# Designing a minibinder against a DUF1311 protein

The target is a DUF1311 domain-containing protein from Erwiniaceae, or possibly one domain of it.

Target sequence: MRARWFTIMGLFLPVLFFFSHSANAAEDCSKKTSDPEVFTCAQSNRAQAEKDLNLEYANAKKRINETFSAQPDVKKEYLSIFLEAQRGWLSYRDNQCKLFAHVADKNSNPYIVFTNNCVAQLDEERTKQLKEIPYD

The binder is a helical miniprotein of 72 residues.

Starting sequence: SNEKFIKEMEEKLEKLNELVLKAPEEHKQKYFMKLTLLRYYLSEFKENPADKKYREKLIEHVDEAIKVAESN

Backbone model:
């Protein structure tokens, strides 16, 4: 009998699939059952998502530098456009999350929770987009 | 009385909390936002019972939020 069946089922396929989902980095705040836990959860998710976004922005710049290493004028232009795209996206993100949180009284705890959850979600989506840059 | 109203709202919000925990993923965020707002309204009413704004928001919305969450 090949005991590797038990190790294969327990160790390789489910673990890899689970790690894929774990790379999401976001906790489900709806599973928190108290207001302080909800607040902390949203704050933590935003902090992690912004860290991941900033890291991926830096990684994308590194990939651009490598991709266009022999073409310095192309590289300079691509990096300039990339910076302007990111600035425009940040403006979009901040205003979209104001709309999302608008149902709550401004600066109330729910307003802060909704803002942070919205920012975390949009940051995660943007991070996925940045992983595809540069387009070559 | 305010005490009776607060107890009633606390029971309804606990019921809504259980519904959020069981909610399908596609609805969970919306139900969670409603729960978070309603808990805030109750907390504010408890801190200042003379402020009718949050009492009225609870009356308007808590039963509907439960009804919506139960329908899914």
């Amino acid at each position: 009998m090949r005991a590797r069946w038990f190790t294969i089922m327990g160790l390789f396929l489910p673990v890899l699939f689970f790690f894929s989902h774990s790379a999401n980095a976001a906790e489900d705040c709806s599973k928190k059952t108290s207001d302080p836990e909800v607040f902390t959860c949203a704050q933590s998710n935003r902090a992690q998502a912004e860290k991941d976004l900033n890291l991926e922005y830096a990684n994308a710049k590194k990939r651009i530098n490598e991709t266009f290493s022999a073409q310095p004028d192309v590289k300079k232009e691509y990096l300039s456009i990339f910076l302007e795209a990111q600035r425009g996206w940040l403006s979009y993100r901040d205003n979209q999350c104001k709309l999302f949180a608008h149902v709550a009284d401004k600066n109330s705890n729910p307003y802060i929770v909704f803002t942070n959850n919205c920012v975390a979600q949009l940051d995660e989506e943007r991070t996925k987009q940045l992983k595809e840059i540069p387009y070559d | 009385s305010n005490e009776k109203f607060i107890k009633e709202m606390e029971e309804k919000l606990e019921k809504l909390n259980e519904l959020v925990l069981k909610a399908p993923e596609e609805h969970k965020q919306k139900y969670f936002m409603k729960l978070t707002l309603l808990r805030y309204y109750l907390s504010e009413f408890k801190e200042n019972p003379a402020d009718k704004k949050y009492r009225e928001k609870l009356i308007e919305h808590v039963d509907e939020a439960i009804k919506v969450a139960e329908s899914n």

The site on the target includes a nonpolar patch formed by Phe100, Val103, Ala104, Pro110 and Phe114. Beside it lie a loop carrying Asp105 and Ser108 and a largely polar stretch from Cys29 to Val38. The binder presents mainly its second helix to this surface.

Every structure and binding outcome here comes from computation, not measurement. Each variant is built on the best design so far, the incumbent, and replaces it only by improving on it.

## Phenylalanine in place of Leu37

If phenylalanine is introduced in place of the binder's Leu37, the predicted verdict for binding is impairment. Leucine, on the second helix, rests against the target's Val103, Ala104 and Phe114, whereas the variant cannot be placed reliably. A rigid aromatic ring probably fits this space poorly.

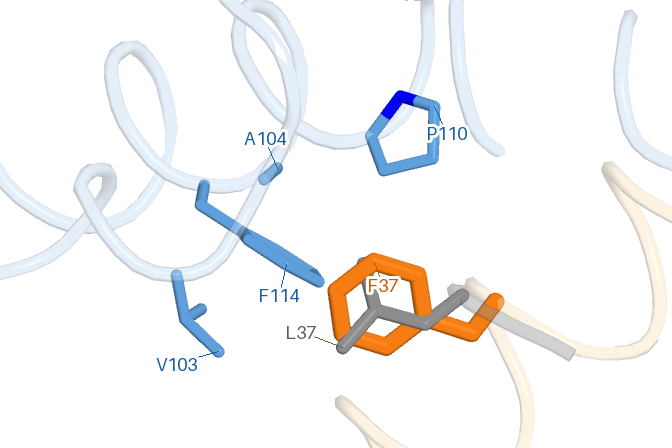
Phenylalanine (orange) in place of Leu37 (gray), with the target's Val103, Ala104, Pro110 and Phe114 (blue). Dashes in these pictures mark polar contacts in a single prediction; a bond that most other predictions lack is treated as absent in the text.

## Isoleucine in place of Leu21

For isoleucine in place of Leu21, on the first helix, the computed change in binding is essentially none. Leucine lies against the target's Lys31, while isoleucine only grazes the target's Ser30. The lysine contact therefore seems dispensable.

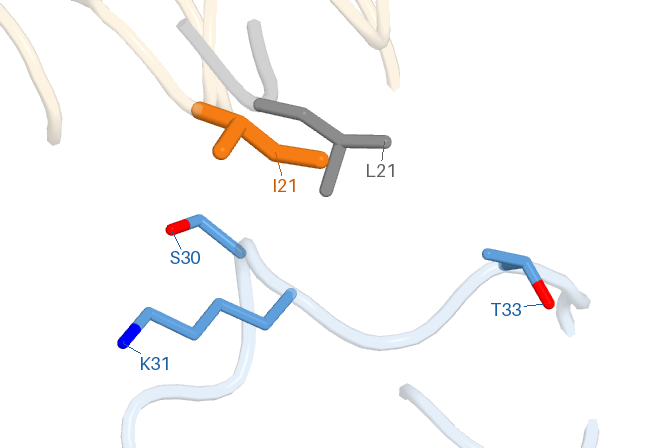
Isoleucine in place of Leu21, with the target's Ser30, Lys31 and Thr33.

## Tryptophan in place of Leu21, methionine in place of Phe32

Once tryptophan stands in place of Leu21 and methionine in place of Phe32, the modelled interaction is undermined. The original residues meet the target's Lys31 and its Cys29, Ser30 and Val38, respectively, but the variant has no dependable bound arrangement. Added bulk at 21 or the missing ring at 32 could be responsible.

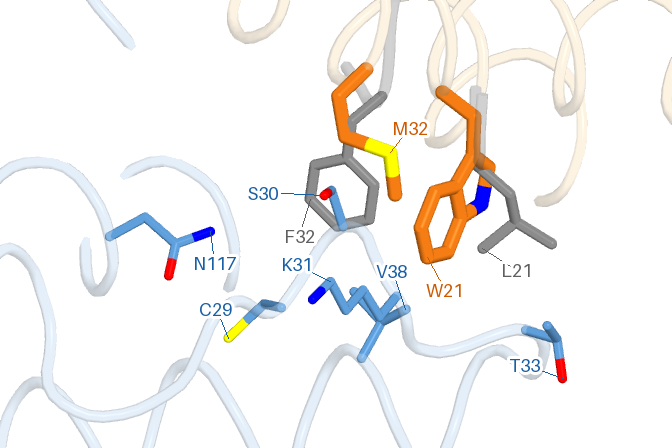
Methionine in place of Phe32 and tryptophan in place of Leu21, with target residues including Cys29, Ser30, Lys31 and Val38.

## Histidine in place of Leu37, threonine in place of Arg39

With histidine in place of Leu37 and threonine in place of Arg39, the predicted verdict is severe impairment. Leucine covers the nonpolar patch, while arginine hydrogen-bonds to the backbone of the target's Thr33 and touches its Asp35. The variant's position is uncertain. Histidine may be too polar for the patch, threonine too short to reach, or both.

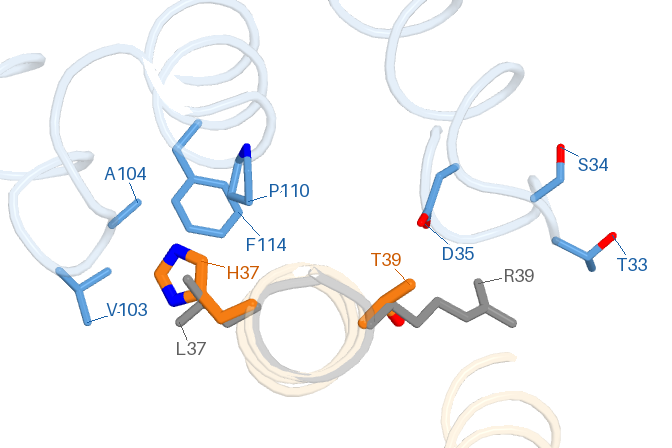
Histidine in place of Leu37 and threonine in place of Arg39, overlaid on the earlier design's pose, with target residues including Thr33, Asp35, Val103 and Phe114.

## Glutamine in place of Glu44, glutamate in place of Lys52

Glutamine in place of Glu44 and glutamate in place of Lys52 together give no appreciable change in computed binding. These positions, on the second and third helices, make no stable target contact before or after, which probably explains why their charges can be altered.

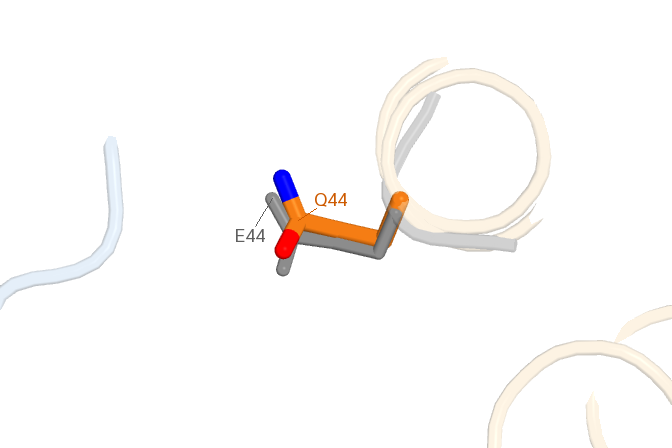
Glutamine in place of Glu44, with no target residue close enough to draw.

## Proline in place of Glu25

Once proline is in place of Glu25, the modelled interaction is preserved. Neither residue engages the target steadily, although the binder's Arg39 loses touch with the target's Asp35. Position 25 lies at the start of the second helix, where proline is usually tolerated. The starting design remains the incumbent.

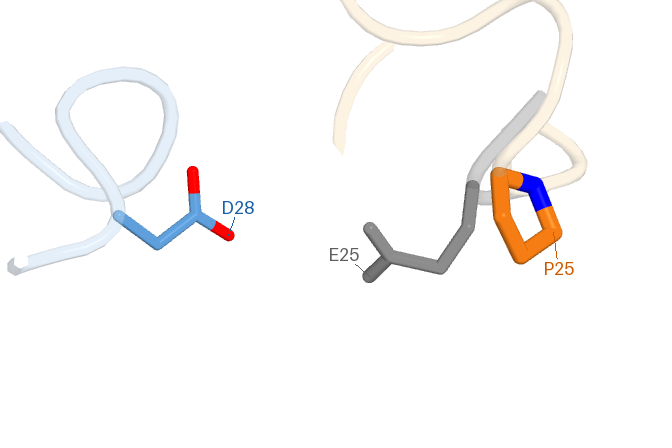
Proline in place of Glu25, with the target's Asp28.

## Tryptophan in place of Phe32 and of Tyr40

If tryptophan is introduced in place of both Phe32 and Tyr40, the predicted verdict is improvement, and this variant becomes the incumbent. The binder's Trp32 keeps phenylalanine's contacts with the target's Cys29, Ser30 and Val38 and extends to Val113, Phe114 and Asn117. Trp40, like tyrosine, lies on the target's Ser108 and Pro110.

Elsewhere, the binder's Gln29 gains hydrogen bonds to the target's Asn117 and Gln121, while Arg39 leaves the target's Asp35. A larger ring bridging two parts of the site is an appealing explanation, but neither tryptophan is tested alone.

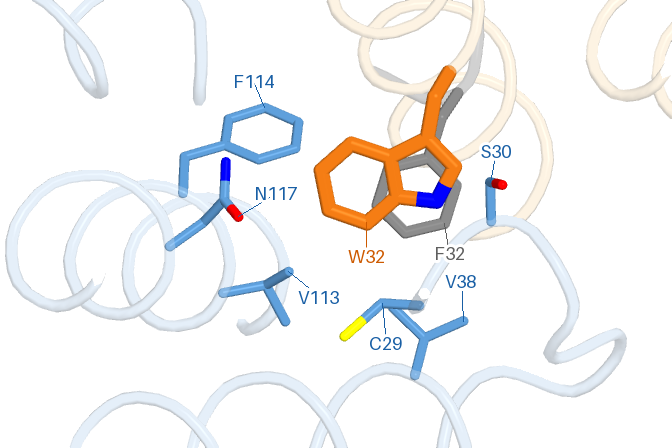
Tryptophan in place of Phe32, with the target's Cys29, Ser30, Val38, Val113, Phe114 and Asn117.

## Glutamine in place of Lys28

For glutamine in place of Lys28, the computed change in binding is a decrease. This second-helix lysine only brushes the target's Asp28 and Ser30, and glutamine makes no lasting contact. The binder's Leu21 also leaves the target's Lys31, and hydrogen bonds disappear from binder Gln29 to target Asn117 and from binder Tyr54 to target Asp105. A positive charge near the target's Asp28 may help position the binder.

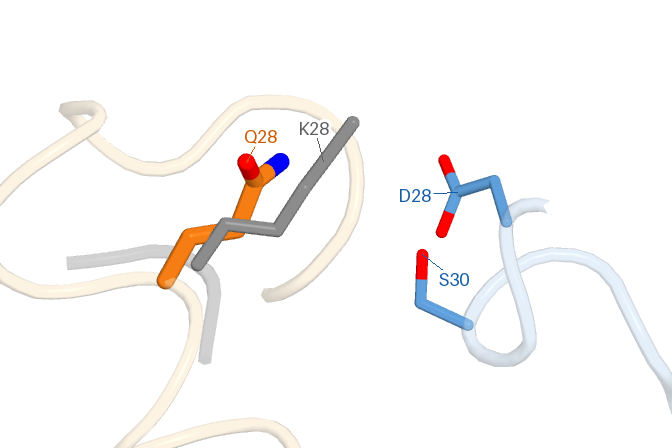
Glutamine in place of Lys28, with the target's Asp28 and Ser30.

## Histidine in place of Asn17

Once histidine is in place of Asn17, the modelled interaction is strengthened, and this variant takes over as incumbent. Asparagine, on the first helix, scarcely reaches the target's Ser30. Histidine hydrogen-bonds to that residue's backbone and rests against the target's Thr33. Its ring seems to supply the reach and packing surface that the shorter amide lacks.

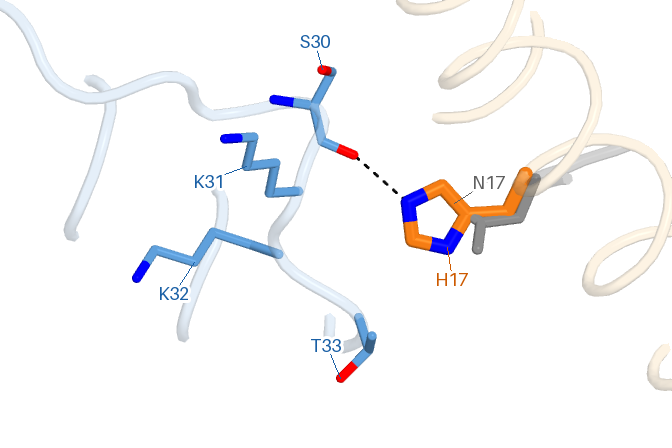
Histidine in place of Asn17, with the target's Ser30, Lys31, Lys32 and Thr33.

## Tyrosine in place of Trp40 and of Lys53

If tyrosine is introduced in place of both Trp40 and Lys53, the predicted verdict is impairment. Either ring at 40 meets the target's Ser108 and Pro110. On the third helix, Lys53 forms a salt bridge with the target's Asp105, whereas tyrosine finds no steady partner. This variant alone cannot tell us which change matters.

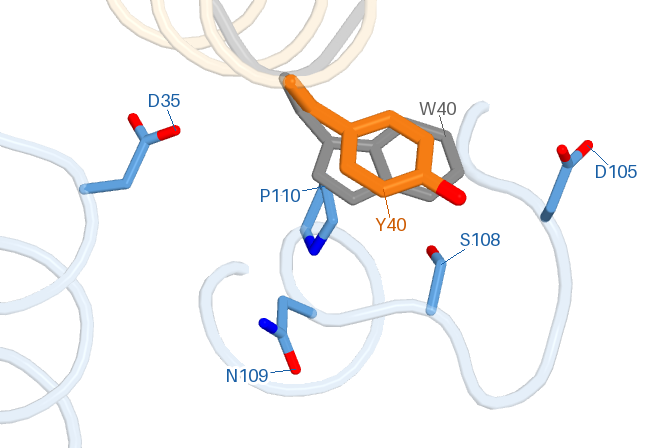
Tyrosine in place of Trp40, with target residues including Ser108, Asn109 and Pro110.

## Asparagine in place of Gln29, glutamine in place of Leu37

For asparagine in place of Gln29 with glutamine in place of Leu37, the computed change in binding is a large decrease. The shorter amide at 29 loses both the packing against the target's Phe100 and the hydrogen bonds to its Asn117 and Gln121. Of leucine's target partners, Val103, Ala104, Pro110 and Phe114, glutamine keeps only the last. The Lys53 salt bridge also goes. Lost reach and a polar group on a nonpolar surface may both contribute.

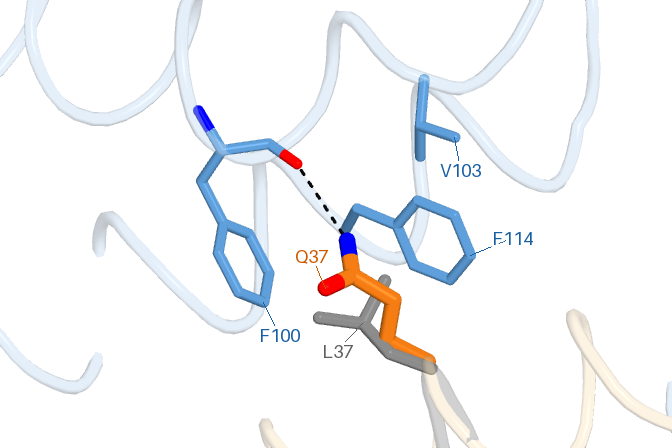
Glutamine in place of Leu37, with the old binder overlaid on the new pose, beside the target's Phe100, Val103 and Phe114.

## Isoleucine in place of Leu37

Once isoleucine is in place of Leu37, the modelled interaction is about as strong as the incumbent's. Similar in size and equally nonpolar, it keeps the target's Val103, Ala104, Pro110 and Phe114, and the binder's Thr36 gains contact with that proline. The Gln29 hydrogen bonds and Lys53 salt bridge vanish, suggesting that they are not essential. Leucine stays.

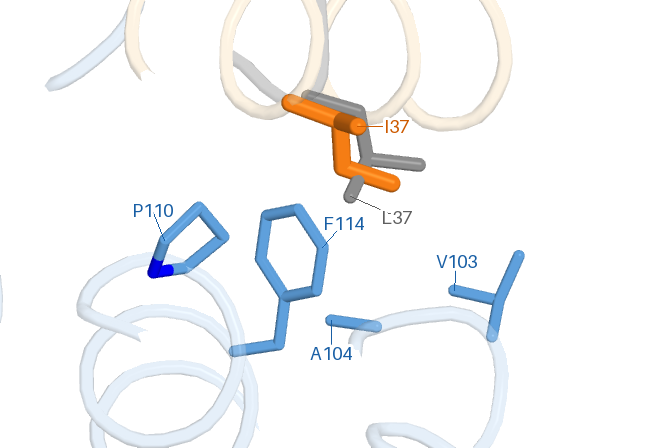
Isoleucine in place of Leu37, with the target's Val103, Ala104, Pro110 and Phe114.

## Threonine in place of Gln29, glycine in place of Leu37

If threonine is introduced in place of Gln29 and glycine in place of Leu37, the predicted verdict is severe impairment. No trustworthy complex emerges. Threonine is probably too short for glutamine's contacts with the target's Phe100, Asn117 and Gln121. Glycine offers the nonpolar patch no side chain and tends to destabilize helices. Their shares cannot be separated.

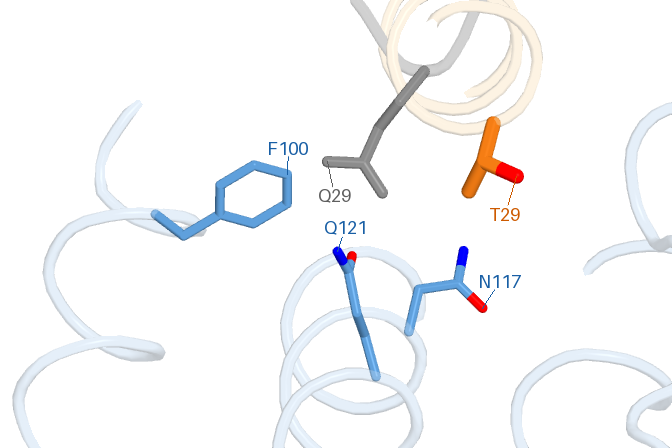
Threonine in place of Gln29, with the target's Phe100, Asn117 and Gln121.

## Proline in place of Lys53

For proline in place of Lys53, the computed change in binding is negligible, and the incumbent stands. The salt bridge to the target's Asp105 is lost with nothing replacing it. That loss alone is thus unlikely to explain the double-tyrosine result, which may reflect the smaller ring at 40 or tyrosine itself at 53.

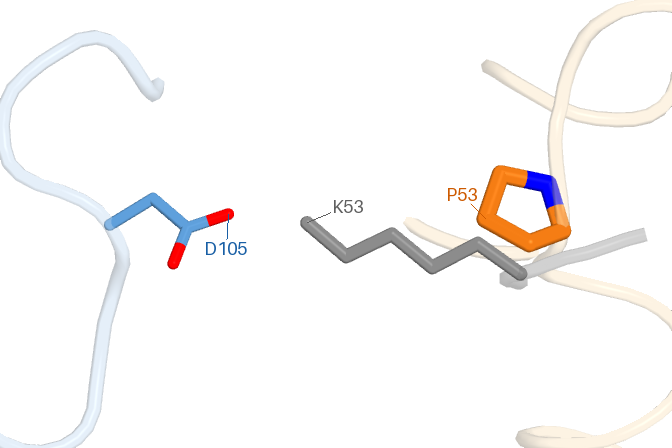
Proline in place of Lys53, with the target's Asp105.

## Lysine in place of Met33, asparagine in place of Glu56

Once lysine is in place of Met33 and asparagine in place of Glu56, the modelled interaction is strengthened, giving a new incumbent. Like methionine, lysine lies against the target's Phe100 and Phe114, and it adds a hydrogen bond to the Phe100 backbone. Its hydrocarbon stem suits the rings, while its amino group can pair with a carbonyl. Position 56, on the third helix, has no steady target contact either way. Lysine is the likelier contributor, though removing glutamate's charge could also matter.

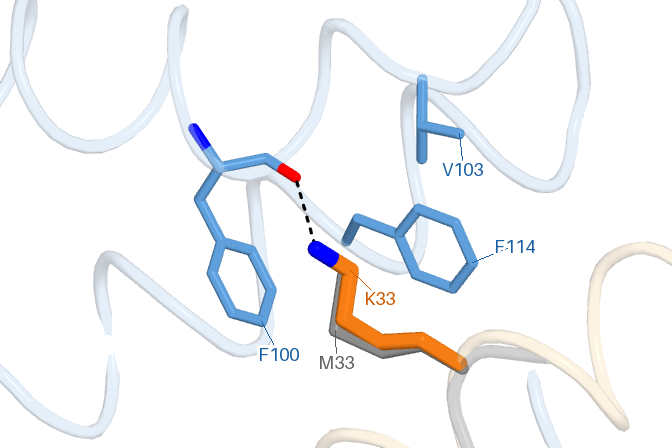
Lysine in place of Met33, with the target's Phe100, Val103 and Phe114.

## Tyrosine in place of His27

If tyrosine is introduced in place of His27, the predicted verdict is no real change. Although on the second helix, neither ring makes sustained contact with the target, so the extra aromatic surface apparently goes unused.

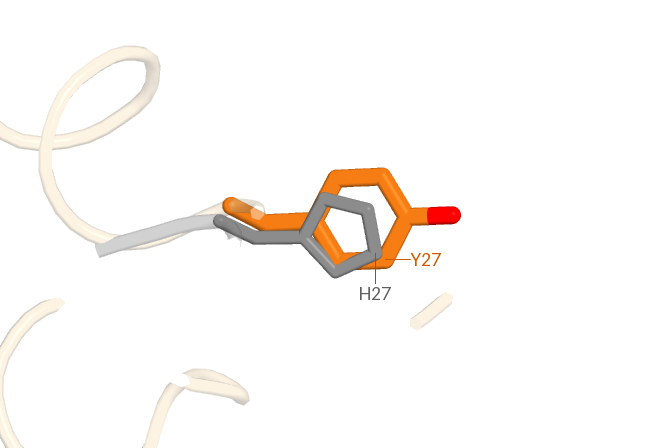
Tyrosine in place of His27, with no target residue close enough to draw.

## Aspartate in place of Asn2

For aspartate in place of Asn2, computed binding shows essentially no change. This position opens the first helix, and neither side chain holds any contact with the target, so the added charge presumably has little to act on.

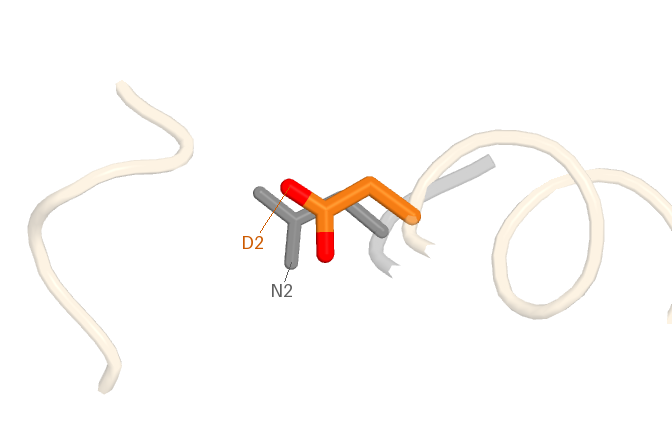
Aspartate in place of Asn2, with no target residue close enough to draw.

## The resulting design

The best design carries histidine in place of Asn17, tryptophan in place of Phe32 and of Tyr40, lysine in place of Met33 and asparagine in place of Glu56. It is predicted to bind far better than the starting design, with a confidently modelled interface.

Final sequence: SNEKFIKEMEEKLEKLHELVLKAPEEHKQKYWKKLTLLRWYLSEFKENPADKKYRNKLIEHVDEAIKVAESN

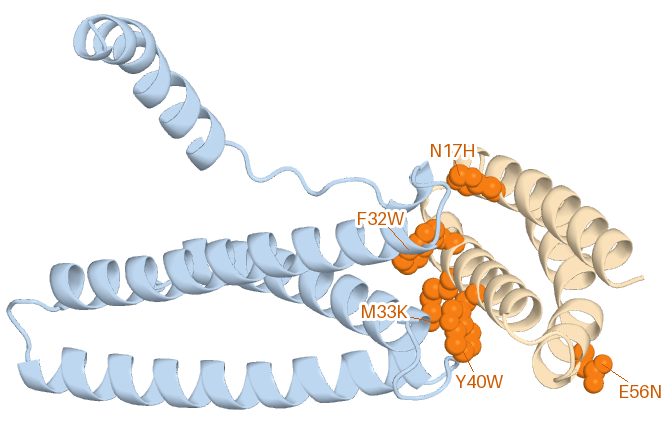
The whole final complex, with the target pale blue, the binder pale orange and the side chains that differ from the start as orange spheres.

## What this target wants from a binder

The predictions favor an interface carried by the binder's second helix. Position 37 calls for a medium-sized aliphatic side chain, leucine or isoleucine, against the target's Val103, Ala104, Pro110 and Phe114. Tryptophans are favored as a pair, at 32 against the target's Ser30, Val113, Phe114 and Asn117, and at 40 against its Ser108, Asn109 and Pro110. Lysine at 33, tested only alongside asparagine at 56, combines aromatic packing with a backbone hydrogen bond.

Around this core, the predictions favor histidine at binder position 17, reaching the target's Ser30 backbone, and lysine over glutamine at 28. Gln29 and Arg39 are worth keeping as long polar side chains, although their replacements always accompany a change at 37. The binder's Lys53 and Tyr54 both meet the target's Asp105, but the salt bridge appears optional.

The main things to avoid are phenylalanine at 37 and, on the evidence of paired changes, a polar residue or glycine there. Tryptophan at 21 combined with methionine at 32 is also disfavored. The changes tried at positions 2, 25, 27, 44 and 52, which lack steady target contacts, offer no predicted gain.